# Substitutions in an antibody Fv against a SecDF P1 head subdomain protein

The target is the SecDF P1 head subdomain domain-containing protein from Phycisphaerae bacterium.

Target sequence: MRIRFILILLPLLMLGCNNSTGELFAIKPAWTMKMSGLTHYSLGNGLQIWVQESPIVTATDIKTARFVTDDLGNPAVRITLDPRGAERMSRFTEGHVSQPLAVFVDEALISAPVVTGQIGPDFLVMGLGDKSHAESFAERVGEMDLE

Starting Fv, numbered sequentially along each chain: VH: QVQLQQSGADLVRPGASVKLSCTASGFSLRYYHIHWVKQRPEQGLEWIGRIWPKNGKAKYAPKFQDKATLTADTSSNTAYLQLSSLTSEDTAVYYCGRGELLVSWGQGTTLTVSS VL: DIVMTQSQKLMSTSVGDRVSITCKASQIVSNTLAWYQQKPGQSPKPLIYLASNRSTGVPDRFTGSGSGTDFTLTINNVQSDDLADYFCLQNSSDPWTFGAGTKLELK

A model of the two together, with the target as the first chain:
């Protein structure tokens, strides 16, 4: 018959320290109700969310990041995802309307916007605090070495 | 697991210089500002400055402009705080911290300046 | 430099009480304001970032609020484990500056 010798050893999965940029930026699925296997977070506005720790997109999916201000003068960063990241975001958010996404910068939850429709490759990241923090984020992810 | 491991306690003489280290594991130092903070029991916490290890640029609080030098070595994933012309006022615990939100801290290094 | 003033240096309270620790900035700062807890011999433990967001693992009884120049850390249902120093940080404008701290003790 067959021999199932396969090594289950995946020490490579522990290499998250080499290519992982999840600590810089991640968007993770979230729900407003408790579900098995999710991590609980509380935001300062009293919102309770349950987060899937496997991200939809990370910094490695960012094609461009640019500091902008919205029409009210609030600092933000405009993100454009590469095509593969954009497809994952679009596909997931199509089925995620009325539930939050958890947005992490530097491994800290900064916002949990509610999905109102399918999200494409371009979007704004808000909640970074002041202009200097938003500019710092845009610079750091925009200057990542992918080669 | 994200960690900032700082060098051990040090005892030095006035007038000397010292270089304290902060080694990152679980992330690449190159993509984060690293901040340094001084703590003395009666004077509290003071921000020394920050460095962006990718380009080596640092910013300092005015009080530390002529006292501290921040450097980093991305190949060893380590940031450094050099303190010069040490006096008893430099006796303190020194912390490094990661990022603009400062939610990750090293364990601290105690520096004692004594004749 | 922006001066962060914590007017209460020492606060005594009882288990189960609500305590409010204030931090006042000498000029307007954005919501990039943090709160830390520190126990003797330990590094500061993050509690609140961006004025109102709880750091990972921080109990719901800790809440941050305020804007502009007036910021508050509220501890509801104080527990004996909350005996510590608490201080704010404005990380909105260089140089970053800390409050001098408020020691919370239980009576």
């Amino acid at each position: 018959m067959r021999i199932r010798f396969i090594l289950i050893l995946l020490p490579l999965l522990m290499l998250g320290c080499n290519n992982s940029t999840g600590e810089l930026f991640a968007i993770k699925p979230a729900w407003t109700m408790k579900m098995s296997g999710l991590t609980h977070y509380s935001l300062g506005n009293g919102l309770q969310i349950w987060v899937q720790e496997s991200p939809i997109v990370t910094a490695t999916d960012i094609k461009t990041a640019r500091f902008v201000t919205d029409d009210l003068g609030n600092p933000a960063v405009r993100i454009t995802l590469d095509p593969r990241g954009a497809e994952r975001m679009s596909r997931f958010t199509e089925g995620h309307v009325s539930q939050p996404l958890a947005v992490f910068v530097d491994e800290a939850l900064i916002s949990a916007p509610v999905v109102t429709g399918q999200i494409g490759p371009d979007f704004l990241v808000m909640g970074l605090g002041d202009k200097s923090h938003a500019e710092s984020f845009a610079e750091r992810v925009g200057e990542m070495d992918l080669e | 697991q994200v960690q900032l491991q700082q060098s051990g306690a040090d005892l030095v003489r006035p007038g000397a210089s010292v270089k304290l280290s902060c080694t990152a594991s679980g992330f690449s130092l190159r993509y984060y500002h690293i901040h340094w903070v001084k703590q003395r029991p009666e004077q509290g916490l003071e921000w020394i400055g920050r460095i962006w290890p990718k380009n080596g640029k640092a910013k300092y609080a005015p009080k530390f402009q002529d006292k501290a030098t921040l450097t980093a070595d991305t190949s060893s994933n380590t940031a450094y705080l050099q303190l010069s012309s040490l006096t008893s006022e430099d006796t303190a615990v020194y912390y490094c911290g990661r990022g603009e939100l400062l939610v990750s801290w090293g364990q601290g290094t105690t520096l004692t300046v004594s004749s | 430099d922006i001066v962060m003033t914590q007017s209460q240096k020492l606060m005594s309270t009882s288990v189960g009480d609500r305590v409010s620790i204030t931090c006042k900035a000498s000029q307007i700062v954005s919501n990039t304001l943090a709160w830390y807890q520190q126990k003797p011999g330990q590094s500061p433990k993050p509690l609140i970032y961006l004025a109102s967001n709880r750091s990972t693992g921080v109990p719901d009884r800790f809440t941050g609020s305020g804007s502009g120049t007036d910021f508050t850390l509220t501890i509801n249902n104080v527990q004996s484990d909350d005996l510590a120093d608490y201080f704010c940080l404005q990380n909105s404008s260089d140089p970053w500056t800390f409050g001098a701290g408020t020691k919370l003790e239980l009576k």

Every structure and every effect on binding described here comes from computation, not experiment.

## Heavy Y32D and heavy W52N

With heavy Y32D and W52N together, predicted affinity falls sharply. In the starting design, heavy Y32 rests against target E23, L24 and D106, while heavy W52 covers target E139, R140 and E143. The variant has no reliable pose. Losing two rings and adding an acid beside acidic residues could both hurt, but their effects cannot be separated.

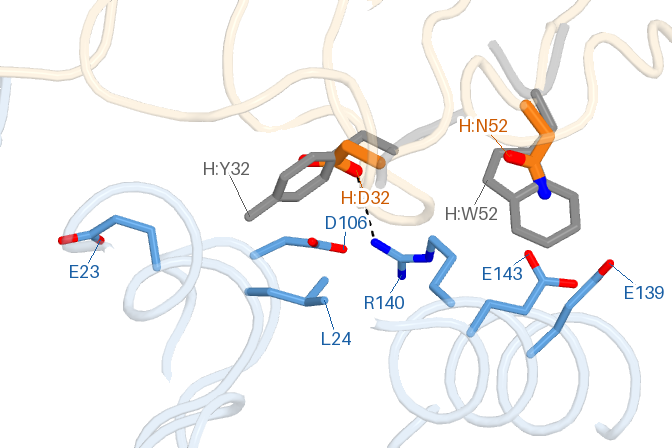
Heavy Y32D and W52N near target E23, L24, D106, E139, R140 and E143, with old side chains gray, new ones orange and target residues blue. The close-ups each come from a single predicted structure, whose polar contacts are dashed; only those that persist from model to model count as bonds in the text.

## Light N31T

Light N31T, in CDR-L1, ranks higher than the start and becomes the current lead. Both side chains only graze target G129, so local contacts don't explain the gain. It may come from adjustments elsewhere, including a new salt bridge from heavy K54 to target D145 and a hydrogen bond from light T32 to the target D130 backbone.

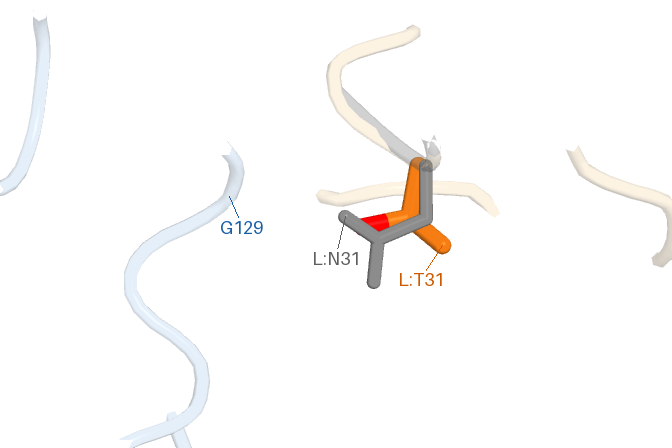
Light N31T beside target G129.

## Heavy W52K

Heavy W52K is expected to reduce affinity and is dropped. The lysine forms salt bridges with target E139 and E143, but gives up the tryptophan's packing along that helix. Nearby, heavy R30 and K54 lose their salt bridges to target D145, although heavy R30 gains one with target E147. Charge pairing seems a poor trade for nonpolar contact here.

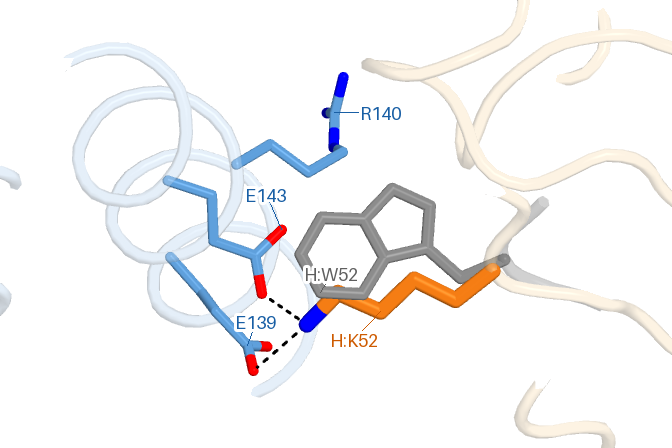
Heavy W52K with target E139, R140 and E143.

## Heavy L101K

The predicted effect of heavy L101K, in CDR-H3, is strongly negative. The leucine sits loosely by target V105, A108, I110 and H133, a mostly nonpolar patch. Lysine instead pairs with target E107, the pose shifts, and salt bridges to target D145 disappear. The new charge may pull the binder out of a better arrangement.

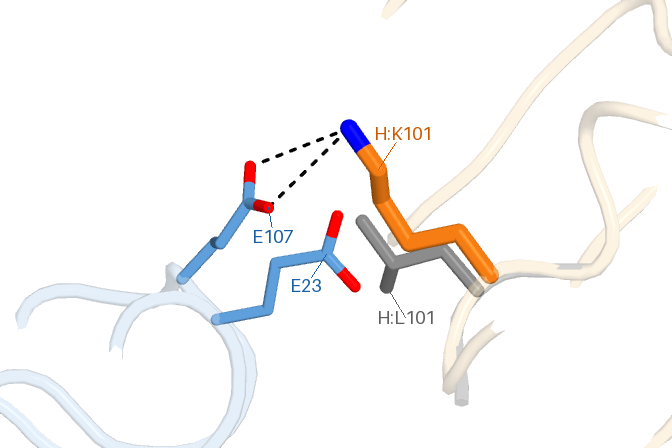
Heavy L101K near target E23 and E107, with the old binder laid onto the new pose.

## Light Y49D

Light Y49D ranks far lower than the current lead. This framework tyrosine lies against target strand residues A108 and L109 and hydrogen-bonds to the latter's backbone. With aspartate, the binder cannot be placed with confidence. A short, charged side chain probably cannot cover that nonpolar surface.

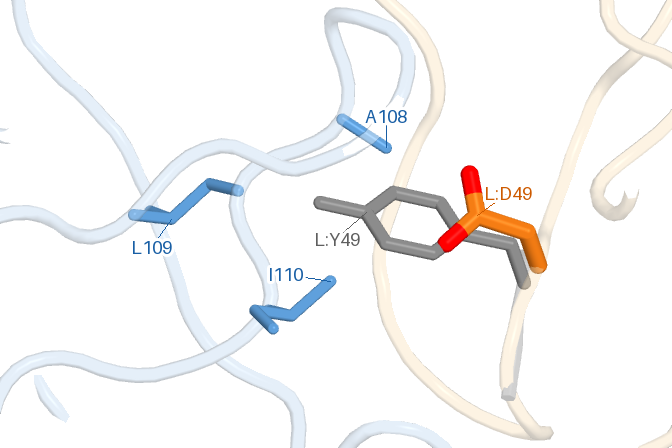
Light Y49D with target A108, L109 and I110.

## Heavy Y32M and light S30R

Combining heavy Y32M with light S30R makes the modelled interaction stronger, and both join the current lead. Methionine keeps the tyrosine's packing with target E23 and D106, loses its hydrogen bond, and trades target L24 for E107. Where light S30 only brushed target G129, arginine hydrogen-bonds to that backbone and to target N74, and leans on target D130. Either substitution could supply the gain.

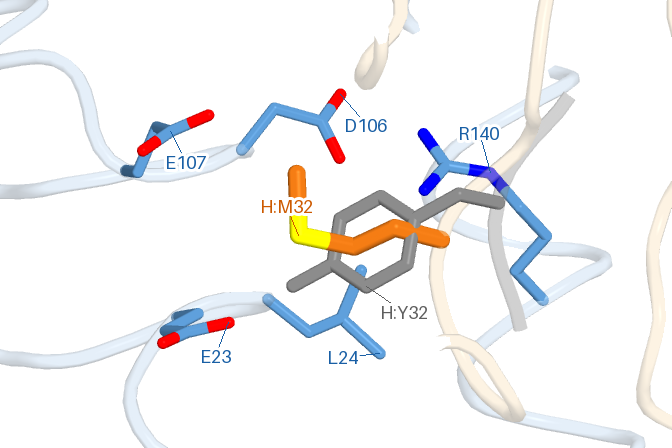
Heavy Y32M among target E23, L24, D106, E107 and R140.

## Heavy G99W and heavy S104Y

Predicted affinity falls when heavy G99W and S104Y enter CDR-H3. The glycine was just within reach of target D106, yet tryptophan finds no lasting partner. Tyrosine adds a hydrogen bond to target E107 that serine lacked, while heavy M32 loses its hold on that residue. The added bulk may disturb more than it contributes.

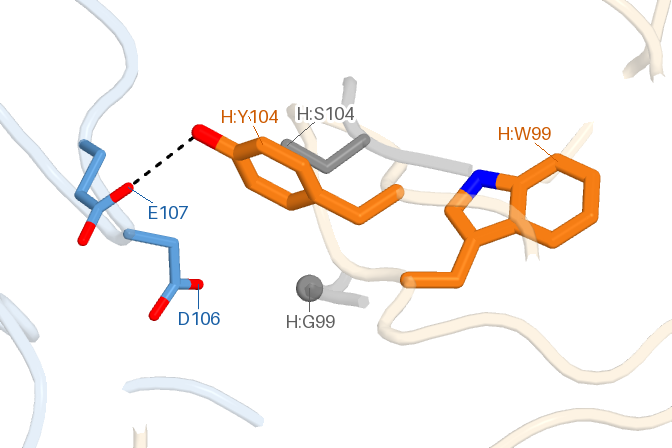
Heavy G99W and S104Y near target D106 and E107.

## Light S52G

Light S52G leaves predicted affinity essentially unchanged, so the current lead keeps its serine. That CDR-L2 residue sits against target G44, whereas glycine only skims target L43 and G44. This small contact appears to matter little.

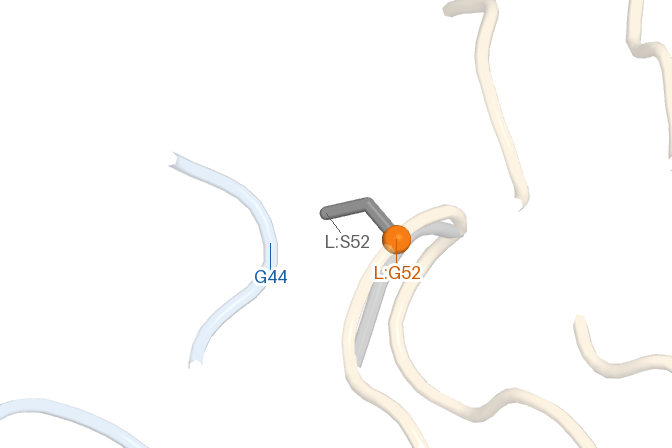
Light S52G beside target G44.

## Heavy N55Y and light R30Q

The variant carrying heavy N55Y and light R30Q ranks much lower. Tyrosine preserves the asparagine's hydrogen bond to target E143 and adds packing there. Glutamine loses the arginine's hydrogen bonds to target N74 and G129, and heavy M32 slips away from target E23 and E107. These losses may contribute, but neither substitution can be blamed alone.

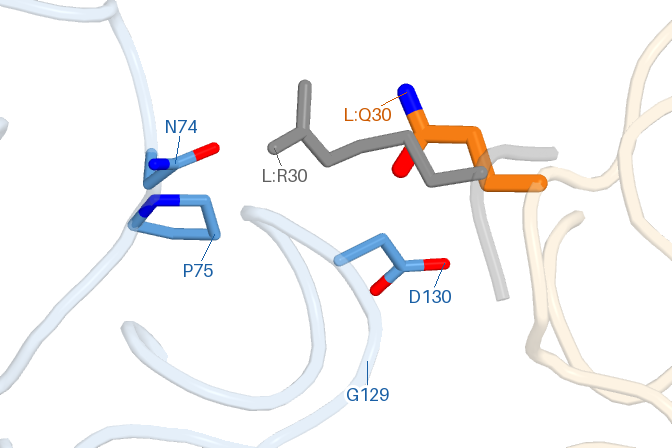
Light R30Q with target N74, P75, G129 and D130.

## Heavy E100N

Heavy E100N is expected to enhance affinity and is carried forward. The CDR-H3 glutamate was pressed against target D106, putting like charges together. Asparagine hydrogen-bonds to target S136 and, through its own backbone, to target D106. A neutral amide plausibly relieves repulsion while fitting this polar site.

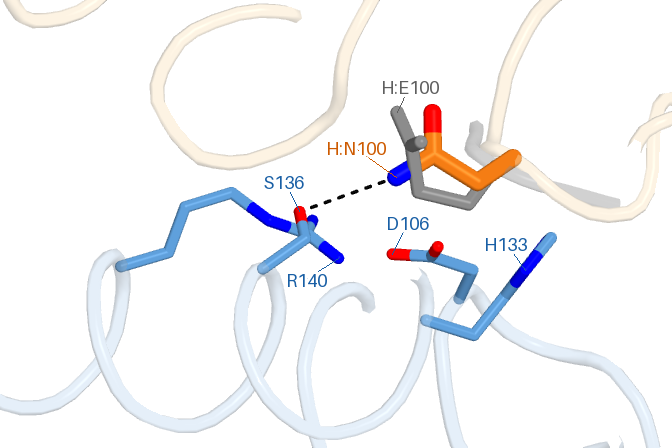
Heavy E100N among target D106, H133, S136 and R140.

## Light T32Y

The modelled interaction gets much weaker with light T32Y. Threonine hydrogen-bonds to target D130 and nestles against it and target H133. Tyrosine extends to target L128 and G129, exchanging that bond for one to the target L128 backbone. Meanwhile, heavy N100 loses its hydrogen bonds, which suggests that accommodating the ring disrupts neighboring contacts.

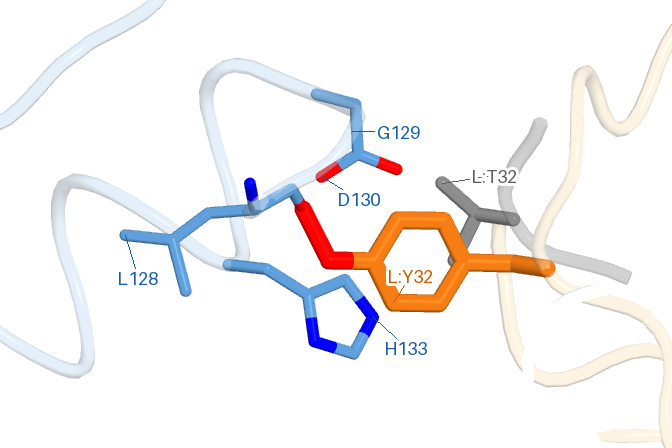
Light T32Y with target L128, G129, D130 and H133.

## Heavy Y31A and heavy N100Y

Together, heavy Y31A and N100Y have a strongly negative predicted effect. Alanine gives up the contacts of heavy Y31 with target L24, M144 and R140. Heavy Y100 spreads over target D106, H133, S136 and R140, and hydrogen-bonds to target S132 in place of the asparagine's partners. The cost could come from either site or both.

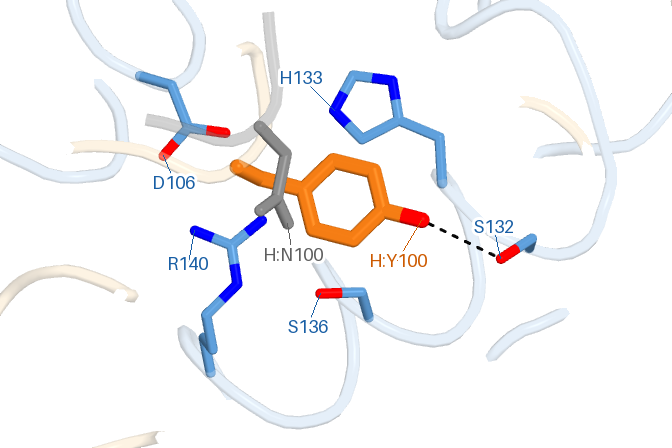
Heavy N100Y among target D106, S132, H133, S136 and R140.

## Light Y49Q

Predicted affinity falls with light Y49Q. Glutamine scarcely reaches target A108, and the tyrosine's packing and hydrogen bond with target L109 are gone. Since a neutral replacement also loses ground, charge alone probably doesn't explain the earlier aspartate result. The ring's shape and reach seem to matter.

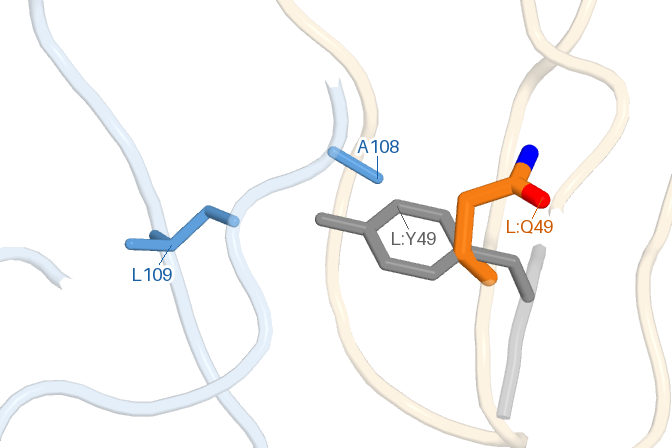
Light Y49Q beside target A108 and L109.

## Heavy M32N and light L50F

Pairing heavy M32N with light L50F is expected to reduce affinity. Methionine's contacts with target E23, D106 and E107 shrink to a glancing touch on the first. Phenylalanine leaves the leucine's partner, target I110, for target L128, G129 and H133. Both substitutions surrender existing packing, and their shares of the loss are unknown.

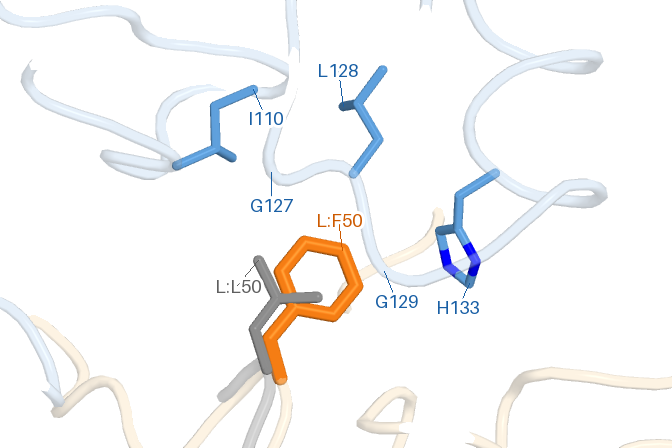
Light L50F with target I110, G127, L128, G129 and H133.

## Heavy W52L and light R30S

With heavy W52L and light R30S, the variant ranks about level with the current lead and is not adopted. Leucine retains the tryptophan's contact with target R140 but not E143. Serine keeps the hydrogen bond to the target G129 backbone but loses packing against target D130. Unless opposing effects cancel, neither large side chain appears essential.

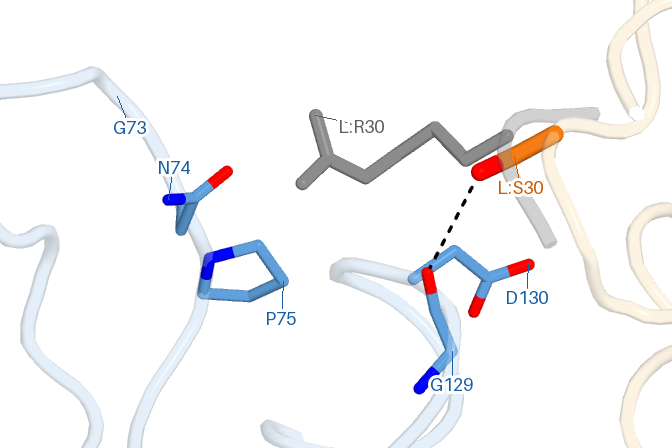
Light R30S near target N74, P75, G129 and D130.

## Heavy Y31D and light Y49S

Heavy Y31D plus light Y49S makes the modelled interaction far weaker. Aspartate still meets target M144 but loses the tyrosine's contacts with target L24 and R140. Serine hardly reaches target A108 and lets go of L109. The result fits the other replacements of light Y49, though the heavy substitution may add its own cost.

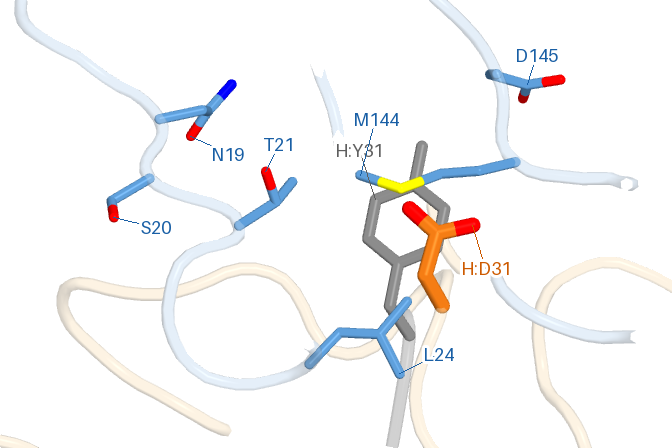
Heavy Y31D near target T21, L24, M144 and D145.

## The final design

The best design overall carries heavy Y32M and E100N with light S30R and N31T. It ranks far higher than the start, and its interface is predicted with confidence.

Final sequence: VH: QVQLQQSGADLVRPGASVKLSCTASGFSLRYMHIHWVKQRPEQGLEWIGRIWPKNGKAKYAPKFQDKATLTADTSSNTAYLQLSSLTSEDTAVYYCGRGNLLVSWGQGTTLTVSS VL: DIVMTQSQKLMSTSVGDRVSITCKASQIVRTTLAWYQQKPGQSPKPLIYLASNRSTGVPDRFTGSGSGTDFTLTINNVQSDDLADYFCLQNSSDPWTFGAGTKLELK

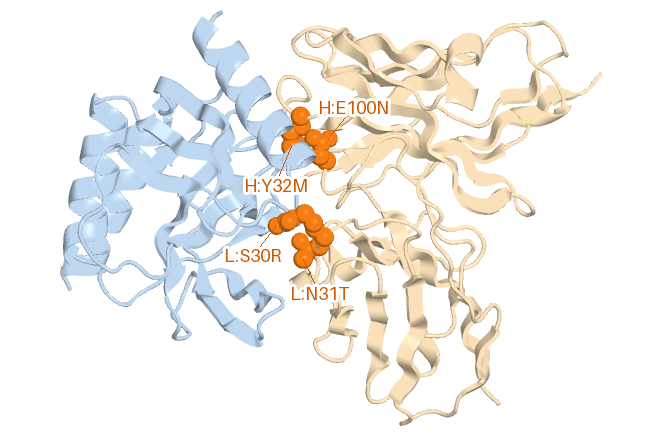
The final complex, with the target pale blue, the binder pale orange and side chains that differ from the start as orange spheres.

## What this target wants from a binder

On the light chain, the predictions favor tyrosine at position 49, covering target A108 and L109 and bonding to the strand's backbone. They also favor a compact, hydrogen-bonding threonine at light 32, beside target D130 and H133. Light 52 tolerates glycine, and arginine at light 30 may be optional.

On the heavy chain, the predictions prefer a neutral asparagine to glutamate at position 100, between target D106 and S136, and leucine to lysine at heavy 101. Heavy 52 appears to want a hydrophobic side chain against target R140, either tryptophan or possibly leucine. Paired substitutions give more tentative support to heavy Y31 against target L24 and M144, heavy M32 across target E23, D106 and E107, and light L50 on target I110.

The changes to avoid are smaller polar residues at light 49, a bulky ring at light 32, and lysine at heavy 52 or 101. Although this surface is rich in acids, a new salt bridge or a broader contact can lower predicted affinity when it displaces packing and hydrogen bonds already in place.